# Binding a surface of exposed rings and acids

How does a small helical protein cover greasy side chains while satisfying the polar groups beside them? That is the problem posed by our target, a coil containing protein from Methanobacteriaceae. Its site mixes phenylalanines and aliphatic residues with acids and backbone groups, which pay a price for giving up water unless they find another partner.

Nothing here is measured in a laboratory: all structures and binding outcomes are computational predictions.

Target sequence: MQKVLVSARCKPQSRVIIKNSNYSYGDAIDYFASKISSETTRLLVEIELLKDEIGELEDVLKKTQRKIEEKREYLKFLESRYSADFEVDEKILESIRSIRSIAEVFDCDPMEINEFTGNDTIGFHAMKCGITKLELEELLRMNI

Starting minibinder, 79 residues: SDEFEEDDENLSEEEKKEKARKLYIKIAEVLNEGDKAGKSTEEILKEARKYVKKLPSFKPSKEDRKEAMKEYKEEAEAQ

The two are predicted to dock like this:
């Protein structure tokens, strides 16, 4: 049986997968055509395609929910700074800069600094600033 | 006498690893002592840099440095 030329667009990932396999693009088309050639197997293909589409939509939903959560957290931070009573004490800012400078010496994440200094460096600075260790850790995570 | 003075090019791979571990511990001690004494970050880092300059070109992994500090603290607490 003679083969025919077909031209089509597909997902980049599908192209990479088939290109890196022992199968041709024609093999993929012939396989899919065989699967939809009977009523029973066509129904199974449609079920699988819908399940895949639902999964893709669920992934988008999860990503969107994470983005919303990040935006709400940032909004809460901005609202706290906007308050007439909210102000990060200069003493706290000095401690944050100190911890970050020390972390640069160790080439480590500032949040991990205690493991490299062998002391509760974050806790010591929090005590000096009159805030809890958890509060200072939250401020260290911020881009301030 | 300064135990960190030997030139890196005369050291074996294992000797370089041990030198680096001791230097990171010494740097941490300088930082902790400076904090306790109320020194500014600039003063503390100025003193720490004397030891940073002595670090060999070989750099232990973060995990090796964390383990070395943990062992150092456990030994110090046992005394």
């Amino acid at each position: 049986m003679q083969k025919v030329l077909v031209s089509a667009r597909c997902k980049p990932q599908s192209r990479v997968i088939i290109k890196n396999s022992n199968y041709s693009y024609g093999d993929a088309i012939d396989y899919f055509a065989s699967k939809i050639s009977s009523e029973t197997t066509r129904l199974l293909v449609e079920i699988e395609l819908l399940k895949d589409e639902i999964g893709e939509l669920e992934d988008v939903l999860k990503k969107t929910q994470r983005k919303i959560e990040e935006k709400r957290e940032y909004l809460k931070f901005l609202e706290s700074r906007y308050s007439a009573d909210f102000e990060v004490d200069e003493k706290i800012l000095e401690s944050i800069r100190s911890i970050r400078s020390i972390a640069e010496v160790f080439d480590c994440d500032p949040m991990e600094i205690n493991e490299f200094t062998g002391n509760d460096t974050i806790g010591f600075h929090a005590m000096k600033c009159g805030i809890t260790k958890l509060e200072l850790e939250e401020l260290l995570r911020m881009n301030i | 006498s300064d135990e960190f003075e030997e030139d890196d090019e005369n050291l074996s791979e294992e000797e370089k690893k041990e030198k680096a571990r001791k230097l990171y511990i010494k740097i941490a001690e300088v930082l902790n002592e400076g904090d306790k004494a109320g020194k500014s970050t600039e003063e503390i880092l100025k003193e720490a840099r004397k030891y940073v300059k002595k670090l060999p070109s070989f750099k232990p992994s973060k995990e090796d440095r964390k383990e070395a500090m943990k062992e150092y603290k456990e030994e110090a607490e046992a005394q």

Each candidate is made from the best design so far, the incumbent, and compared with it. All changes are in the binder.

## Helix 1 and the surrounding rim

Problem: What does D35Q do to the binder's affinity for the target?

Solution: It raises the predicted affinity. Aspartate and glutamine at this helix 1 position both lie against target F124, but a neutral amide plausibly suits that ring better than a charge. Elsewhere, binder A28 gains target F106, binder L31 trades F106 for target T117, and binder T41 reaches target I102. This candidate becomes the incumbent.

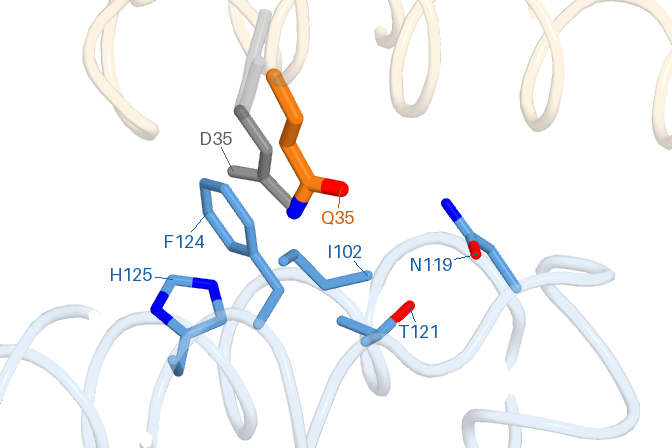
D35Q near target F124 and H125, with the old side chain gray, the new one orange and target residues blue. Each close-up shows one of several predicted models, with close polar atoms joined by dashes; the text goes by what most predictions agree on, which may be fewer bonds.

Problem: Could you say whether N32M with Q35Y is favourable for binding?

Solution: No, it is predicted to be strongly unfavourable. In the incumbent, N32 hydrogen-bonds to the backbone of target T117 and rests on target N119, while Q35 meets target F124. Methionine cannot supply that bond, which may matter, but the candidate has no reliable pose to inspect.

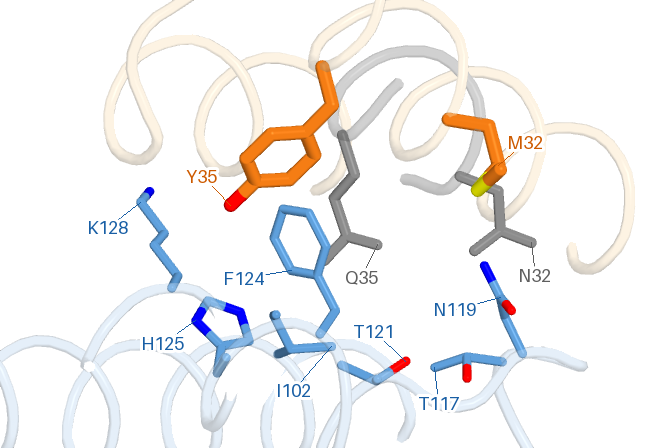
N32M and Q35Y laid onto the earlier pose, near target T117, N119 and F124.

Problem: Do Q35R and R49E leave binding better or worse than the incumbent's?

Solution: Far worse, by prediction, with no convincing complex. Arginine brings a charge back beside target F124, and R49E reverses one on helix 2, where the binder only grazes target V105. Either could be responsible.

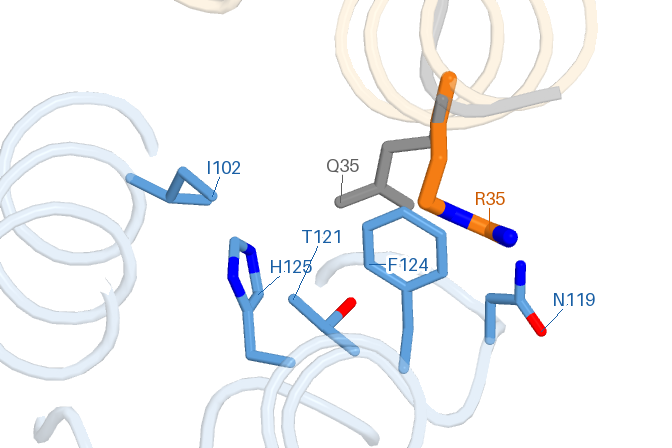
Q35R overlaid on the earlier pose, beside target F124 and H125.

Problem: Is binding better after Q35Y and K59L, or not?

Solution: Not better; predicted binding is about unchanged, and the incumbent stays. Binder Y35 keeps target F124, adds I102 and hydrogen-bonds to H125. In the binder's loop, K59L removes a salt bridge to target D107. Binder N32 and L45 also lose their packing against target N119 and I102, respectively. Gains and losses may cancel.

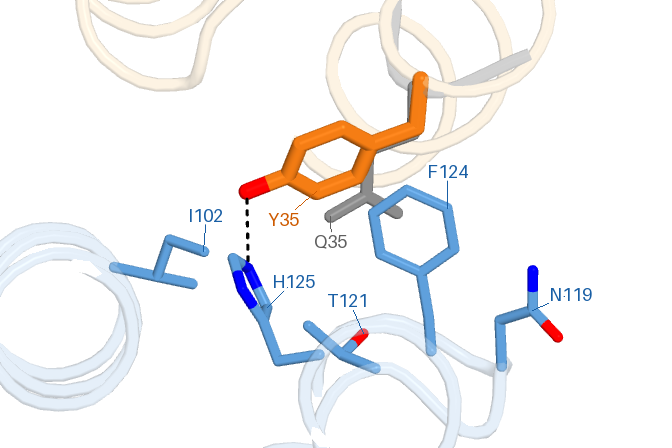
Q35Y among target I102, F124 and H125.

## The hydrophobic patch and its neighbours

Problem: What does Y24A do to affinity?

Solution: It lowers predicted affinity sharply. Y24, on binder helix 1, leans on target F106, and with alanine no dependable pose emerges. This change comes alone, so the loss belongs to it, probably because a methyl group cannot cover what an aromatic ring does.

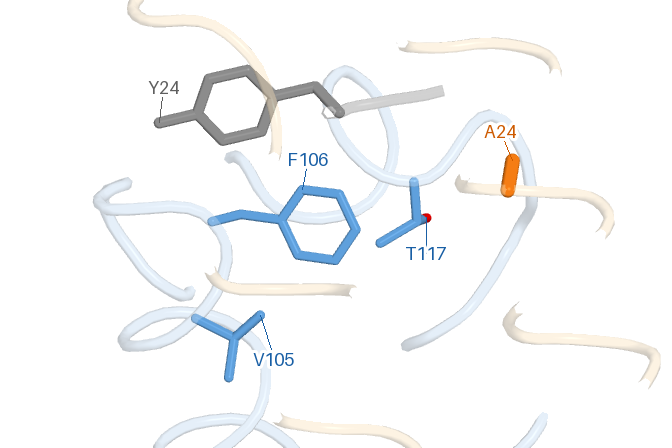
Y24A placed on the earlier pose, near target V105, F106 and T117.

Problem: Would you call L45D with K73R favourable?

Solution: No, the prediction is very unfavourable, and the docking is uncertain. Binder L45, on helix 2, covers target S101 and I102; binder K73, on helix 3, touches target G118. Burying an acid in leucine's place looks costlier than exchanging two bases, though the pair does not separate them.

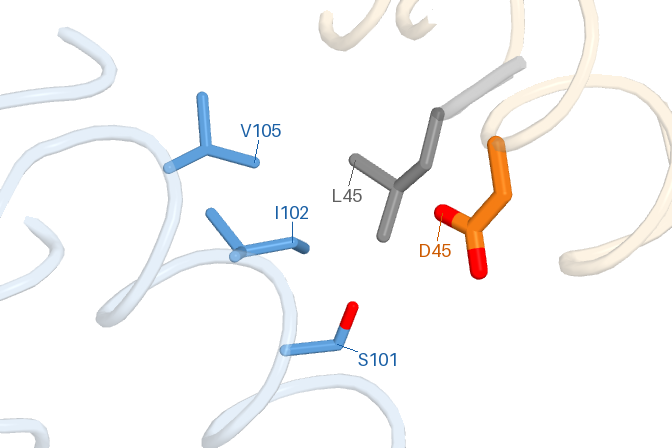
L45D facing target S101, I102 and V105.

Problem: With Y24M and Q35M, does the candidate bind better or worse?

Solution: Much worse, as computed, and without a settled pose. Flexible methionines replace the ring against target F106 and the amide against target F124. Together with Y24A, this suggests that the incumbent benefits from its tyrosine, although Q35M may contribute.

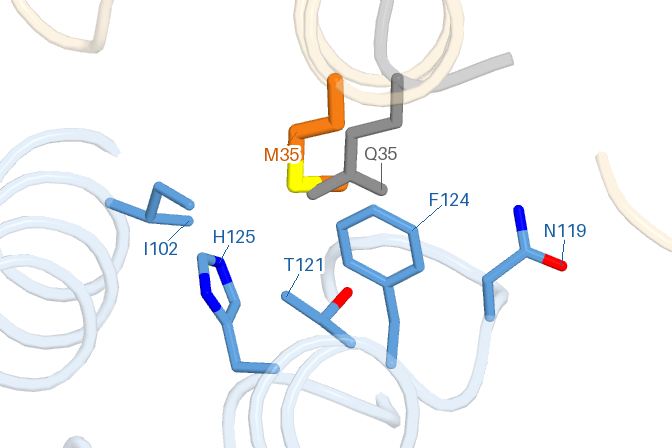
Q35M near target T121, F124 and H125.

Problem: Is binding better after Q35I and K59E?

Solution: No, it is predicted to be far worse, with no trustworthy placement. A branched side chain replaces glutamine by target F124, and an acid replaces the lysine paired with target D107. The K59L candidate loses that bridge yet holds level, so repulsion or a poor isoleucine fit seems likelier than bridge loss alone.

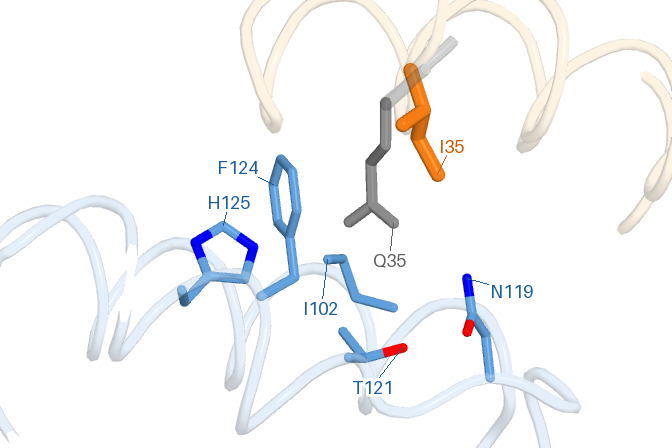
Q35I superimposed on the earlier pose, near target I102 and F124.

Problem: What do L31R and R49K do to affinity?

Solution: They lower it greatly in the prediction, leaving the pose unresolved. Binder L31 sits against target I102 and T117, where arginine would presumably have to bury its charge. R49K keeps its charge at the fringe of target V105 and seems the lesser suspect.

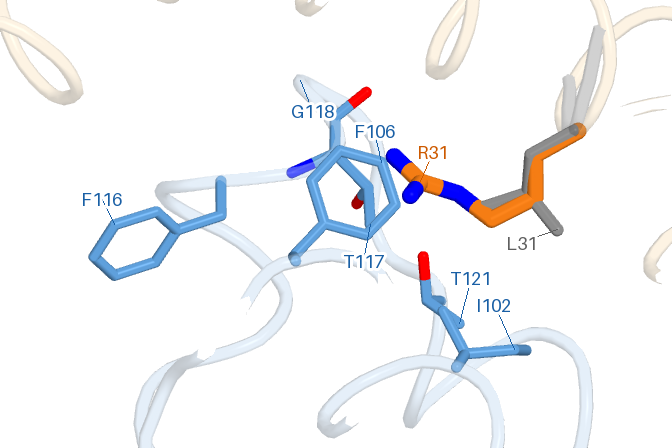
L31R laid onto the earlier pose, among target I102, F106 and T117.

Problem: Could you say whether K17E with I27L favours binding?

Solution: Yes, the pair is predicted to be favourable, and both changes enter the incumbent. Both lie on helix 1. Position 17 has no lasting target contact either way, while L27, like isoleucine, meets target F106. Leucine's different branching may resettle the interface: binder L31 gains F106 as Y24 and A28 lose it. Binder L45 also gains target V105 and binder M69 gains target E115, while binder K66 loses its bridge to target E112.

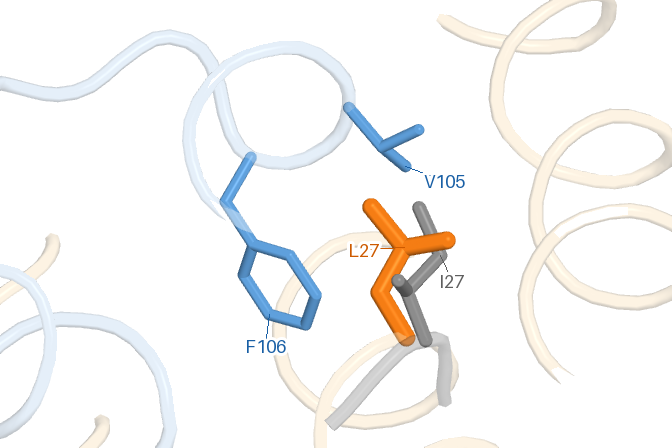
I27L beside target V105 and F106.

## Helix 3 and the acidic edge

Problem: Do E17K and M69A leave binding better or worse?

Solution: Better, by prediction, and this is the new incumbent. Position 17 returns to lysine, still without a steady partner. Binder M69 spans target E115 through G118, whereas alanine touches only F116. Binder N32 gains a hydrogen bond to target N119, and binder K62 and R65 gain salt bridges to target E112 and D107, though binder A28 loses target T117. The smaller residue may let its polar neighbours settle, but neither change is tested alone.

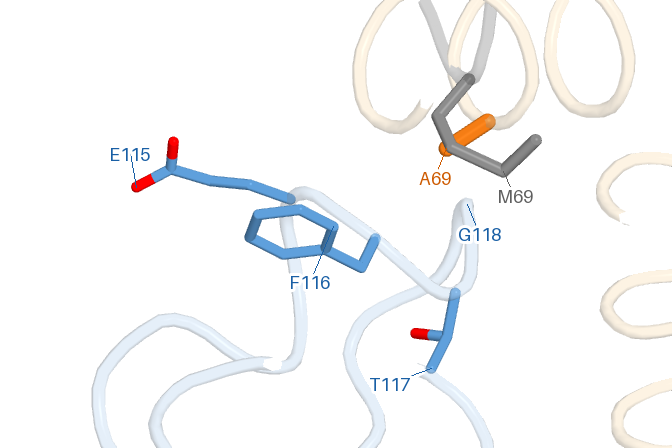
M69A opposite target E115, F116, T117 and G118.

Problem: Is binding better after K62G and R65E, or not?

Solution: It is expected to be far worse, and no clear pose forms. Binder K62 pairs with target E112; binder R65 pairs with target D107 and hydrogen-bonds to the backbone of F106 and D107. Both also lie against target F116. Removing one side chain and reversing the other's charge probably dismantles this network.

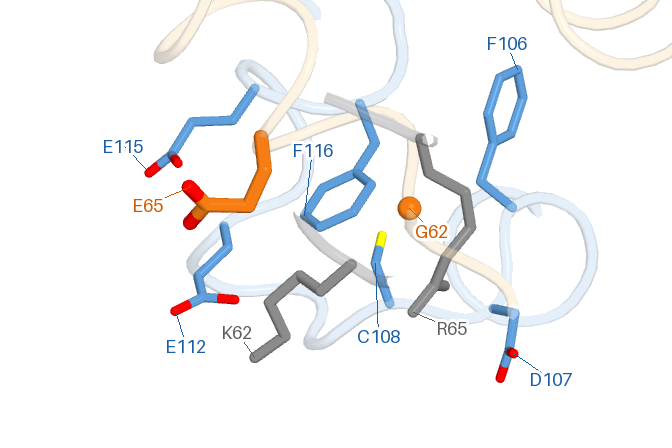
K62G and R65E overlaid on the earlier pose, near target D107, E112 and F116.

## Where the helices meet the target's rings

Problem: What do A28H and Q35Y do to affinity?

Solution: Predicted affinity falls steeply, with no credible docking. Binder A28 only brushes target F106 and T117, and Q35 now hydrogen-bonds to target H125 besides touching F124. Since tyrosine is tolerated alongside K59L in an earlier background, crowding by histidine is a reasonable guess.

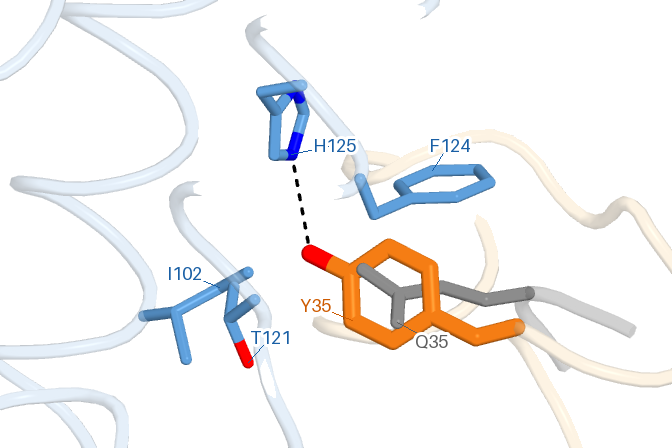
Q35Y beside target T121, F124 and H125.

Problem: Would you judge Q35W a favourable change?

Solution: No, it is computed to be highly unfavourable. Tryptophan rests on target T121, giving up glutamine's contact with target F124 and its hydrogen bond to H125. The double ring apparently fits poorly where glutamine, and even tyrosine, can make both contacts.

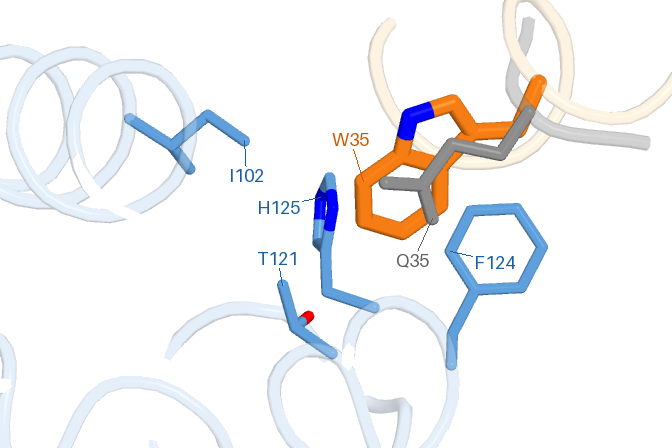
Q35W among target T121, F124 and H125.

Problem: Do L31M and T41I leave the candidate better or worse than the incumbent?

Solution: Far worse in predicted binding. Binder M31 retains leucine's contacts with target I102, F106 and T117. On binder helix 2, I41 still touches target S98 and I102 but lacks the hydroxyl that bonds to S98, and L45 and R49 both lose target V105. Those losses may explain the result, without telling us which change matters more.

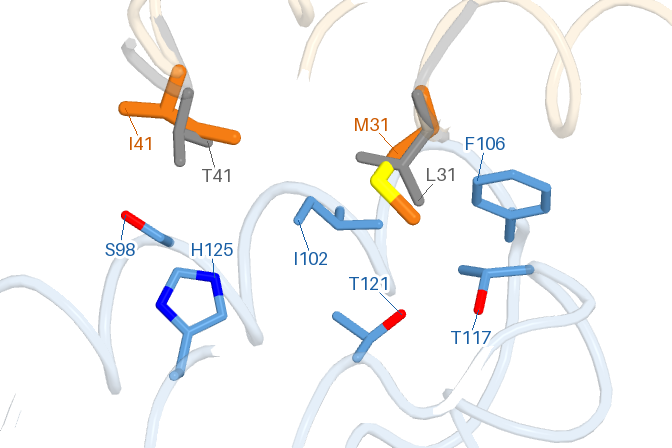
L31M and T41I near target S98, I102, F106 and T117.

Problem: Does binding improve after Q35L and A69H?

Solution: No, modelled binding is much worse and the pose is in doubt. Leucine cannot keep glutamine's hydrogen bond to target H125, and histidine returns bulk to the spot where alanine meets target F116. Crowding there would agree with the M69A candidate, but remains an inference.

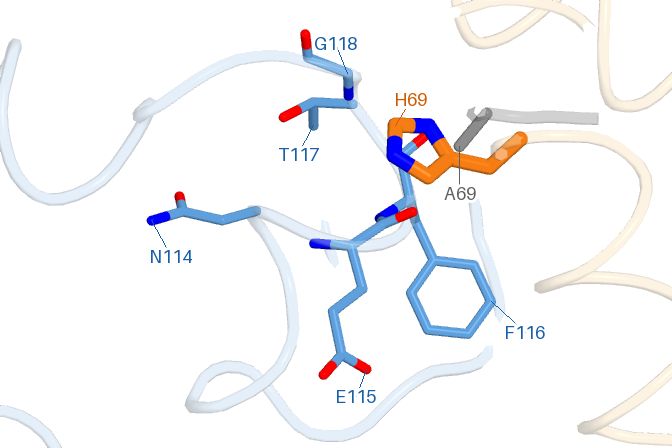
A69H facing target E115, F116 and T117.

Problem: What do A48F and K66P do to affinity?

Solution: They lower predicted affinity greatly. On binder helix 2, A48 scarcely reaches target V105, whereas phenylalanine engages V105 and F106. Binder P66 keeps target F116 but loses lysine's packing and salt bridge with E115. Binder Q35 gains target T121, while binder L31 loses target F106 and binder N32 its hydrogen bonds. Proline may distort helix 3, or the new ring may wedge the surfaces apart.

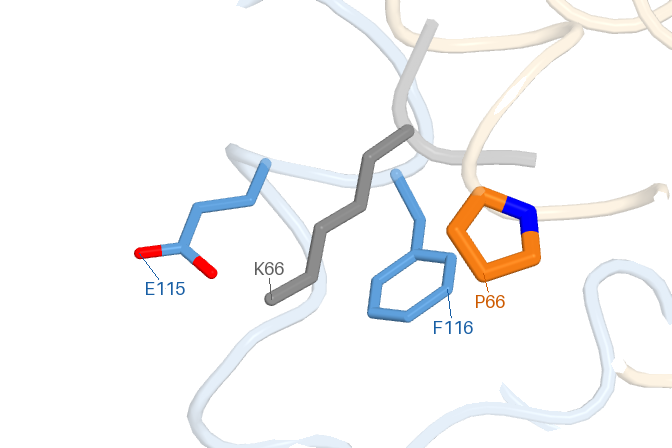
K66P beside target E115 and F116.

Problem: Could you say whether Q35W with T41L is favourable?

Solution: No, it is strongly unfavourable by prediction. Binder W35 touches target F124 this time, and binder L41 keeps target S98 and I102. Yet the hydrogen bonds to target H125 and S98 vanish, and binder L45 and R49 again lose target V105. Packing alone seems a poor substitute for these polar contacts.

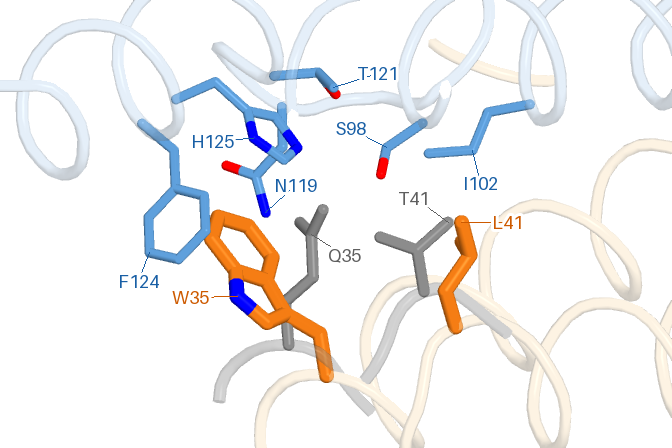
Q35W and T41L near target S98, I102, F124 and H125.

## The whole interface

The best design is the incumbent produced by E17K and M69A. It differs from the start by I27L, D35Q and M69A, and is predicted to bind far better.

Its sequence: SDEFEEDDENLSEEEKKEKARKLYIKLAEVLNEGQKAGKSTEEILKEARKYVKKLPSFKPSKEDRKEAAKEYKEEAEAQ

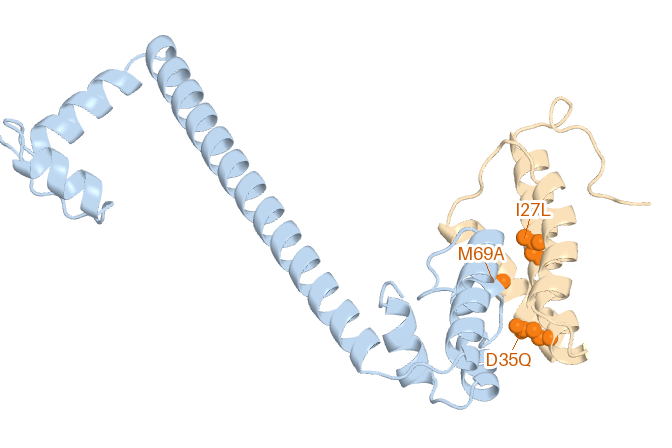
The final complex, with the target pale blue, the binder pale orange and side chains that differ from the start as orange spheres.

What, then, does this target want? The predictions favour leucines at binder positions 27, 31 and 45, covering target I102, V105 and F106. Around them they favour neutral hydrogen-bonding side chains: N32 for target T117 and N119, Q35 for target H125 beside F124, and T41 for target S98. On helix 3 they favour basic K62, R65 and K66 opposite target E112, D107 and E115, with a small residue at 69 against target F116.

The clearest things to avoid are tryptophan at binder position 35 and alanine at 24, although Y24 no longer rests on target F106 in the final complex. Paired changes also caution against charges in the hydrophobic patch, acids facing the acidic edge, bulk at 28, 48 or 69, proline in helix 3, and trading the rim's hydrogen bonds for grease.